# Single replacements in a nanobody directed at a pentapeptide repeat protein

A lone phenylalanine stands out in the asparagine- and leucine-rich loops that end the target chain, a pentapeptide repeat-containing protein from Nostocaceae. These loops formed the site for a 126-residue nanobody (VHH). All structures and binding effects described here were computed, and none was measured.

Target sequence: MSQHLSSKELGELFFEIDSQPSLKLSELAKTAGLSLAEDYIGADLSDEDLSEDNLSNANFTGANLSNAKLHKTNLSGAILNNADLRNANLSDSNLSDTDLSNANLSGANLFHANLNNSNLKNANLRLR

Starting nanobody sequence: EVQLVESGGGLVQPGGSLRLSCAASGRTDSIDVMAWFRQAPGQEREFVAGIIIAFETLLYADSVRGRFTNSRDNSKNTLYLQMNSLRAEDTAVYYCAAIVDLDGSNPHDPDDYDYWGQGTLVTVSS

Predicted complex (target, then binder):
């Protein structure tokens, strides 16, 4: 079973991302010896700028991605089951083959996102 | 409250093209998703192409990507399916369908659609 990042470890990642704005999460994870498939379950990535990153096949089950910037981000094949994506910017992102079941997408911007073969069952997607 | 009427089906040779139309009427401003499904004899209905209207998000089944194109007219009350490079396996009855409230629904699941047209037959045969 993969380990969740502690609040302390997540805070350290946020600080490093904020102090190096050109450094992407995928690069930081590789440098820190973390796995996108295992180490971000339940992670608090709220308000983070993850735009234009390659996060394909990442496991974000139950992660907090509320208000995250995910513009043009490759999330193909990602597991986003039960993730909090409220008010996230997912415009032009690749969400193909994702599991978004039970995700909270309330207020999210999905303009021109690729949702081919995605599972949106029971996702909160209030548009009106 | 929503009525969907398909047109444009017919007989075409392999490699040919057809353009299907789905005219929506009634309370069309309440529609979140419009889509095309198809059903060949002895098969279940399968998703072909769709649009999530508020986000202009176009969805395509893998089997048709690159050959079929969804578009809407200026009024956005009519959904078109431009079908190019048609193959024998594209032979089916094509249905237009709509979801009124996408919240909790999966656009790839035919059981989540609220309204259906009567269908238009496309036959690809030499």
């Amino acid at each position: 079973m993969s380990q969740h990042l502690s609040s302390k470890e997540l805070g350290e990642l946020f600080f490093e991302i904020d102090s190096q704005p050109s450094l992407k999460l995928s690069e930081l994870a590789k440098t820190a010896g973390l796995s996108l498939a295992e180490d971000y379950i339940g992670a608090d990535l709220s308000d983070e700028d993850l735009s234009e990153d390659n996060l394909s096949n990442a496991n974000f089950t139950g992660a907090n991605l509320s208000n995250a910037k995910l513009h043009k981000t490759n999330l193909s094949g990602a597991i986003l089951n039960n993730a909090d994506l409220r008010n996230a910017n997912l415009s032009d992102s690749n969400l193909s083959d994702t599991d978004l079941s039970n995700a909270n997408l309330s207020g999210a911007n999905l303009f021109h996102a690729n949702l081919n073969n995605s599972n949106l069952k029971n996702a909160n997607l209030r548009l009106r | 409250e929503v009525q969907l009427v398909e047109s444009g089906g017919g007989l075409v040779q392999p490699g040919g093209s057809l353009r299907l139309s789905c005219a929506a009427s009634g309370r069309t401003d309440s529609i979140d998703v419009m889509a095309w499904f198809r059903q060949a004899p002895g098969q279940e209905r399968e998703f072909v192409a769709g649009i999530i209207i508020a986000f202009e998000t176009l969805l395509y089944a893998d089997s048709v990507r690159g050959r079929f194109t969804n578009s809407r007219d200026n009024s956005k009350n009519t959904l078109y399916l431009q079908m190019n490079s048609l193959r024998a396996e594209d032979t089916a009855v094509y249905y237009c369908a709509a979801i009124v409230d996408l919240d909790g629904s999966n656009p790839h699941d035919p059981d989540d659609y609220d309204y259906w047209g009567q269908g238009t037959l496309v036959t690809v045969s030499s």

Residues are numbered sequentially along each chain, without an antibody numbering scheme. In the starting model, the nanobody's CDR2 lay against the target from Asn109 to Leu115 and also reached Leu127, while neighboring framework residues met target Asn116 and Asn117. CDR3 ran along target Asn116 to Arg126, and CDR1 met target Leu127 and Arg128. Each variant was built from, and compared with, the best design at that point, called the working design.

## 1. S30G

The CDR1 replacement S30G was predicted to be neutral. Binder Ser30 only grazed target Arg128, and glycine did the same, suggesting that the serine side chain contributed little there. The starting sequence remained the working design.

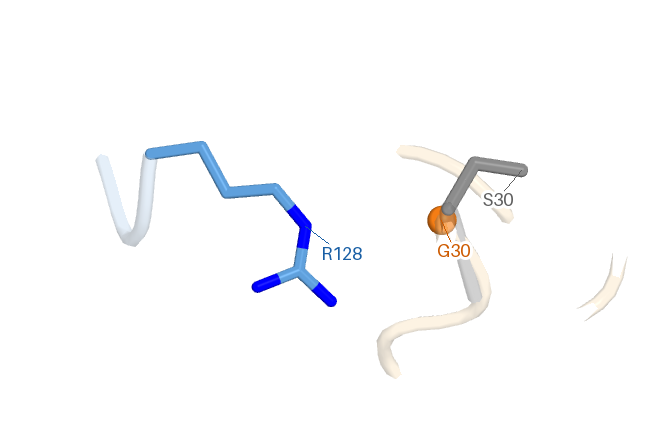
S30G near target Arg128, with the old side chain in gray, the new one in orange and target residues in blue, as in all close-ups. Throughout, dashed lines are the polar contacts of just the one model drawn; the description keeps to bonds found in a majority of the models.

## 2. D112N

The variant carrying D112N in CDR3 was predicted to bind much more weakly and was discarded. Binder Asp112 had formed a salt bridge with target Lys121, and with asparagine no reliable placement of the nanobody was found. An amide keeps roughly the shape of aspartate without its charge, so the negative charge was probably important.

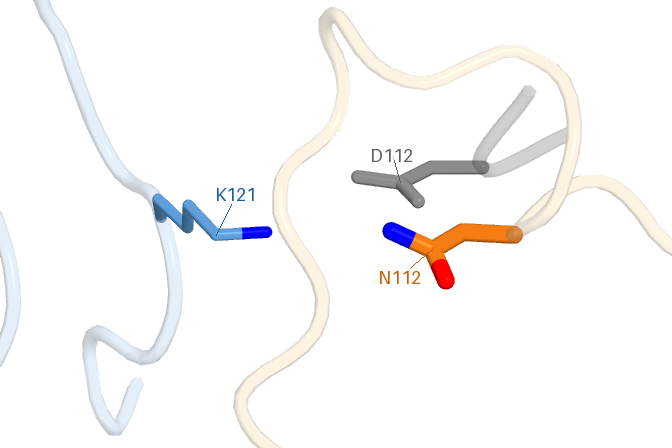
D112N beside target Lys121.

## 3. L102P

L102P, also in CDR3, was predicted to destabilize the complex severely, and leucine was retained. Binder Leu102 had rested against target Leu125, whereas the proline variant gave no dependable model of the complex. Proline shortens the hydrophobic reach, removes a backbone NH and restricts the loop, any of which could have been responsible.

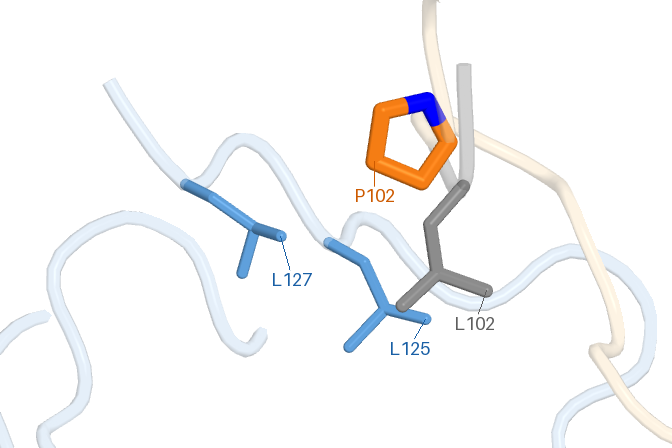
L102P with target Leu125 and Leu127.

## 4. E56G

With E56G in CDR2, the nanobody was predicted to bind worse, so the working design was unchanged. Binder Glu56 had lain against the ring of target Phe111, while glycine made only a marginal contact with target His112. Although glutamate is charged, its methylene groups can cover an aromatic surface, and losing that cover may explain the result.

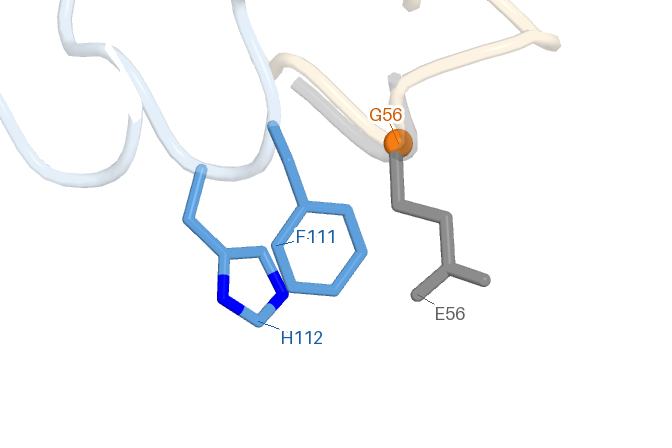
E56G with target Phe111 and His112.

## 5. D112E

The CDR3 replacement D112E was predicted to be strongly deleterious and was not kept. In place of a complex with binder Asp112 paired to target Lys121, the calculation returned only an uncertain arrangement. Glutamate preserves the charge but adds a methylene group. Together with D112N, this suggested that the position needed both the charge and the short reach of aspartate, whether for the salt bridge or for the shape of the loop.

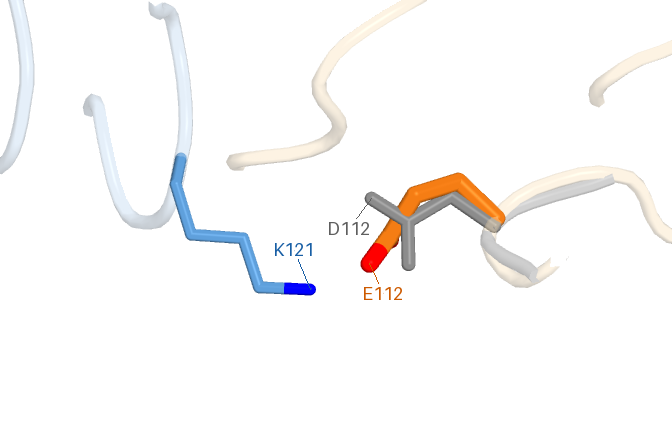
D112E near target Lys121, with the variant superimposed on the pose of the earlier design.

## 6. P107W

The P107W variant, altered in CDR3, was predicted to bind more weakly and was set aside. Binder Pro107 had contacted target Leu120, and tryptophan reached both Leu120 and Leu115. However, binder Gly104 lost its main-chain hydrogen bond with target Asn122, and binder His108 lost its bond to the backbone of target Asn117. The bulky indole, or the loss of proline's rigidity, probably shifted the loop at a cost that the added hydrophobic contact did not repay.

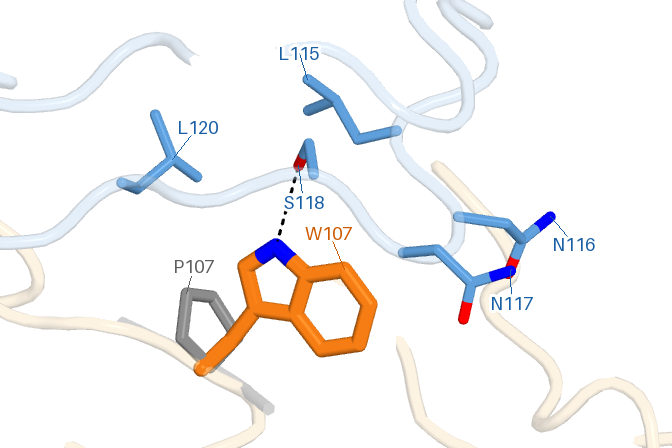
P107W with target Leu115, Asn116, Asn117, Ser118 and Leu120.

## 7. F55H

F55H in CDR2 was predicted to be highly deleterious, and phenylalanine stayed. Binder Phe55 had nestled among target Asn109, Leu110, Phe111 and Leu127, with a main-chain hydrogen bond to target His112. The histidine variant could not be placed with confidence. A smaller, more polar ring presumably suited this largely hydrophobic patch poorly.

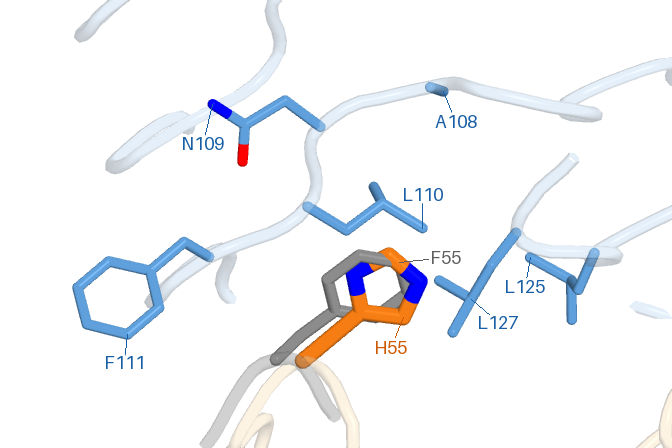
F55H among target Ala108, Asn109, Leu110, Phe111, Leu125 and Leu127.

## 8. L59I

The nanobody with L59I in CDR2 was predicted to bind about as well as the working design, which it did not displace. Both leucine and isoleucine made contact with target Leu115. This hydrophobic contact apparently tolerated a change in branching at constant size.

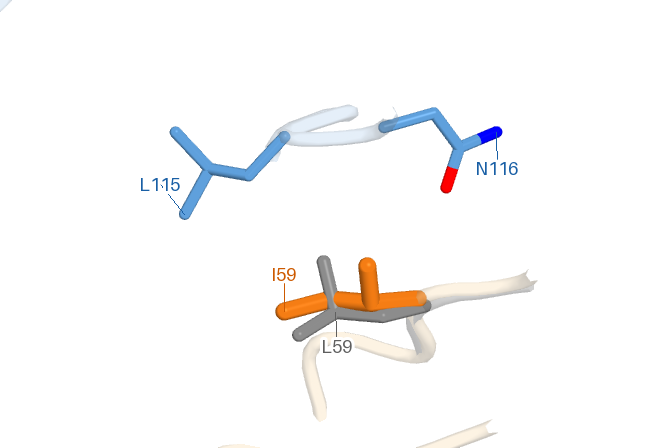
L59I with target Leu115 and Asn116.

## 9. T57A

The CDR2 replacement T57A was predicted to stabilize the complex, and this variant became the working design. Binder Thr57 had hydrogen-bonded to the backbone of target Leu110. Alanine gave up that bond and sat in light contact with target Leu110, His112, Ala113 and Leu115. The contacts alone did not explain the gain, although a smaller side chain might let CDR2 settle more easily without having to bury a hydroxyl group.

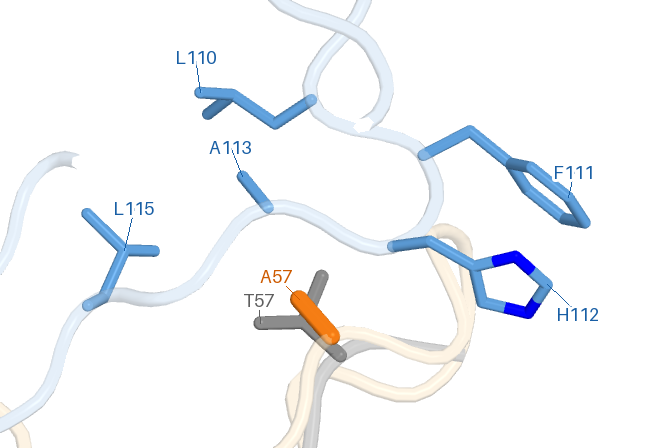
T57A with target Leu110, Phe111, His112, Ala113 and Leu115.

## 10. D103M

Adding D103M in CDR3 gave a variant that was predicted to bind worse than T57A alone, and it was dropped. Binder Asp103 had hydrogen-bonded to the backbone of target Leu125 and lain against Leu125 and Arg126. Methionine contacted target Asn124 and Arg126 but lost the bond. Elsewhere, the backbones of binder Asp29 and Ile31 gained hydrogen bonds to target Arg128, and binder Leu102 reached target Leu127. These gains apparently did not offset the loss of a carboxylate suited to an exposed backbone near an arginine.

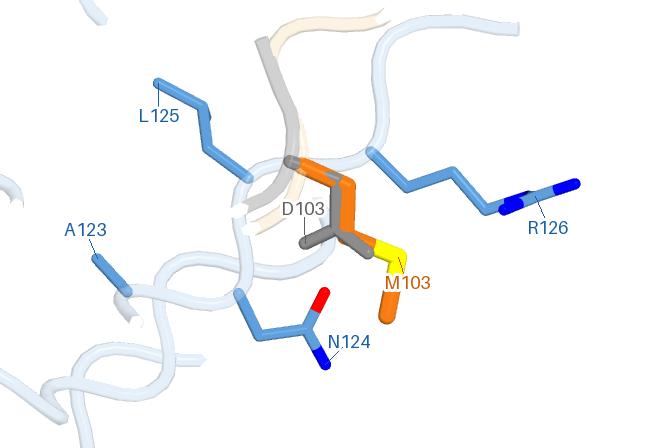
D103M with target Ala123, Asn124, Leu125 and Arg126.

## 11. I52A

I52A in CDR2 was predicted to be deleterious and was not adopted. Binder Ile52 had only brushed target Leu115 and Leu127, and alanine made no persistent contact with the target. Binder Phe55 also lost its contact with target Asn109. Isoleucine may therefore have acted mainly as a support, holding the neighboring aromatic residue in position.

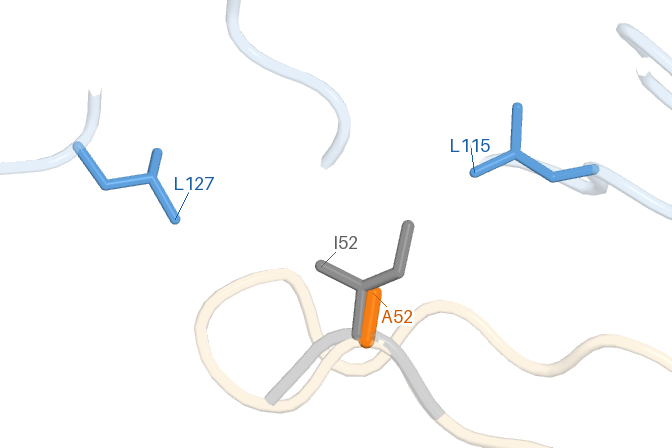
I52A with target Leu115 and Leu127.

## 12. H108D

The complex was predicted to be destabilized by H108D in CDR3, so histidine was kept. Binder His108 had lain against target Asn117 and Ser118 and hydrogen-bonded to their backbone, whereas aspartate merely skimmed Ser118. A new backbone hydrogen bond from binder Asp29 to target Arg128, and a contact between binder Arg65 and target Asn116, did not compensate. Aspartate is shorter and cannot ordinarily donate a side-chain hydrogen bond, which probably made it a poor partner for backbone carbonyls.

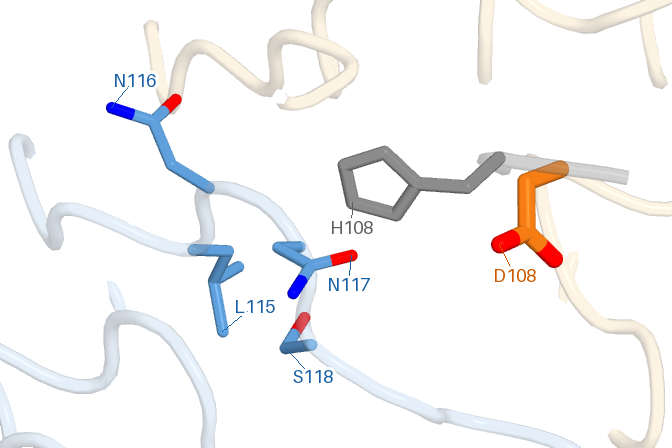
H108D with target Leu115, Asn116, Asn117 and Ser118.

## 13. D32N

With D32N in CDR1, the nanobody was predicted to bind more weakly, and the replacement was rejected. Binder Asp32 had formed a salt bridge with target Arg128 and contacted target Leu127, while asparagine held no lasting contact. Binder Phe55 also lost target Asn109, and binder Asp103 no longer lay against target Leu125. The charge pair thus seemed to help seat the other loops as well.

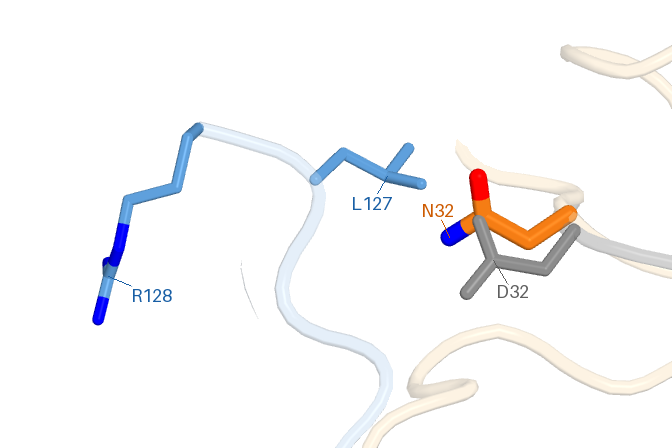
D32N with target Leu127 and Arg128.

## 14. D103V

The D103V variant, changed in CDR3, was predicted to bind worse and was not carried forward. Valine kept the contact that binder Asp103 had made with target Arg126, but lost both the contact with target Leu125 and the hydrogen bond to its backbone. Since a long and a short nonpolar side chain had now both lost that bond, the position appeared to depend on polar chemistry more than on size.

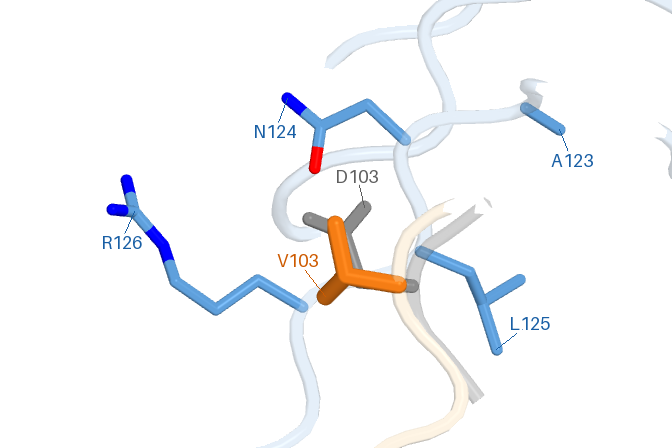
D103V with target Ala123, Asn124, Leu125 and Arg126.

## 15. A57F

A57F in CDR2 was predicted to destabilize the complex greatly, and alanine remained. Binder Ala57 had sat lightly against target Leu110, His112, Ala113 and Leu115, but phenylalanine yielded no trustworthy binding geometry. The order of alanine, then threonine, then phenylalanine was consistent with a confined space that favored a small side chain.

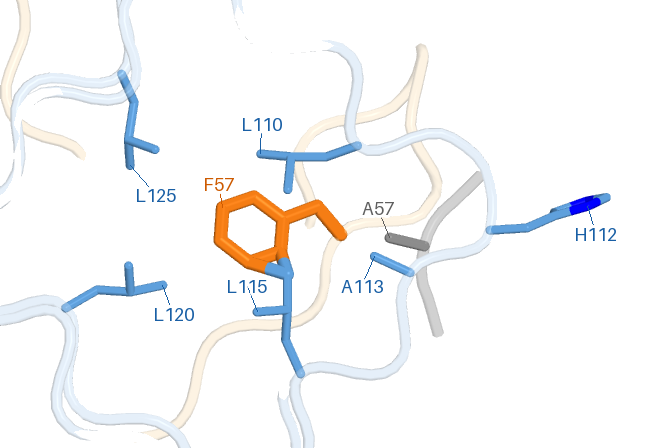
A57F with target Leu110, His112, Ala113, Leu115, Leu120 and Leu125.

## 16. S105N

The variant with S105N in CDR3 was predicted to bind more tightly and became the working design. Binder Ser105 had been at the fringe of target Leu120 and Lys121, and asparagine only grazed Leu120. These contacts did not account for the improvement. One possibility was that asparagine, which is common in turns, favored the bound shape of the loop.

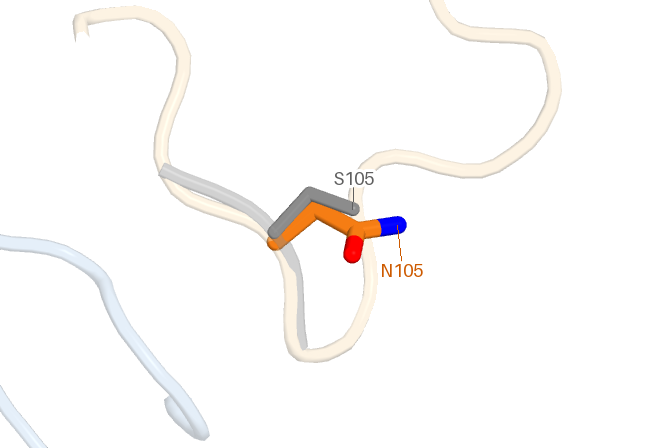
S105N, with no target residue close enough to be drawn.

## 17. N106V

N106V in CDR3 was predicted to be severely deleterious, leaving the working design unchanged. Binder Asn106 had hydrogen-bonded to target Asn119 and lain against target Lys121, whereas the valine variant had no well-defined bound position. Valine cannot form that side-chain bond, and its β-branching may also have strained the loop.

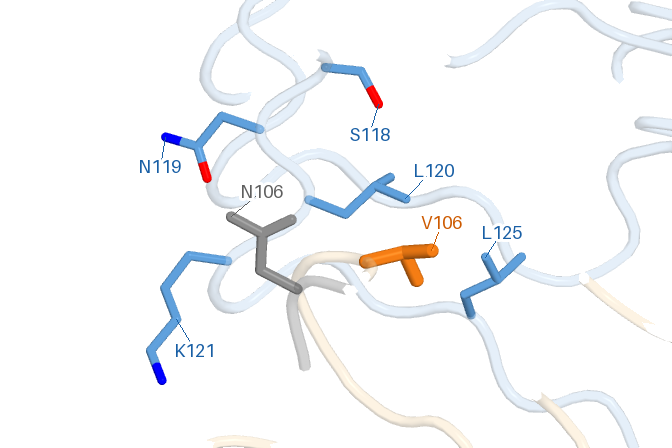
N106V with target Ser118, Asn119, Leu120, Lys121 and Leu125, the variant being superimposed on the pose of the earlier design.

## The resulting design

The best design overall was T57A/S105N. It was predicted to bind much better than the starting nanobody, and its interface was modelled with confidence.

Final sequence: EVQLVESGGGLVQPGGSLRLSCAASGRTDSIDVMAWFRQAPGQEREFVAGIIIAFEALLYADSVRGRFTNSRDNSKNTLYLQMNSLRAEDTAVYYCAAIVDLDGNNPHDPDDYDYWGQGTLVTVSS

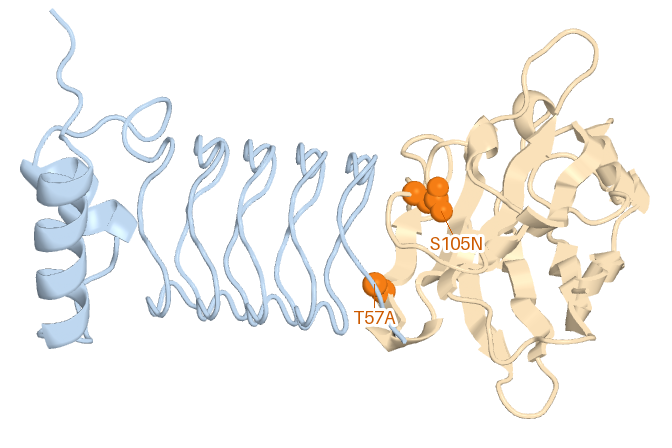
The whole final complex, with the target in pale blue, the nanobody in pale orange and the side chains that differ from the start as orange spheres.

## What the predictions favor against this target

The predictions favored a nanobody that combined a hydrophobic anchor with precisely placed polar groups. The anchor was binder Phe55, set against target Leu110, Phe111 and Leu127 and apparently supported by binder Ile52. Nearby, binder position 56 benefited from a side chain covering target Phe111, position 57 was best kept small, and position 59 accepted leucine or isoleucine against target Leu115. Leucine was preferred to proline at binder position 102, opposite target Leu125.

The target's basic residues called for aspartates, with binder Asp32 facing Arg128 and binder Asp112 facing Lys121. In CDR3, the models favored hydrogen-bonding side chains: Asp103 and His108 for the target backbone, and Asn106 for target Asn119. Pro107 and Asn105 may have helped to shape this loop.

The changes to avoid, according to these predictions, were neutralizing either salt-bridging aspartate, lengthening Asp112, making the anchor polar, trimming Ile52 or Glu56, adding aromatic bulk at position 57 or 107, and replacing the CDR3 hydrogen-bonding residues with groups unable to make the same bonds. Added contacts did not by themselves improve predicted binding when existing hydrogen bonds in CDR3 were lost.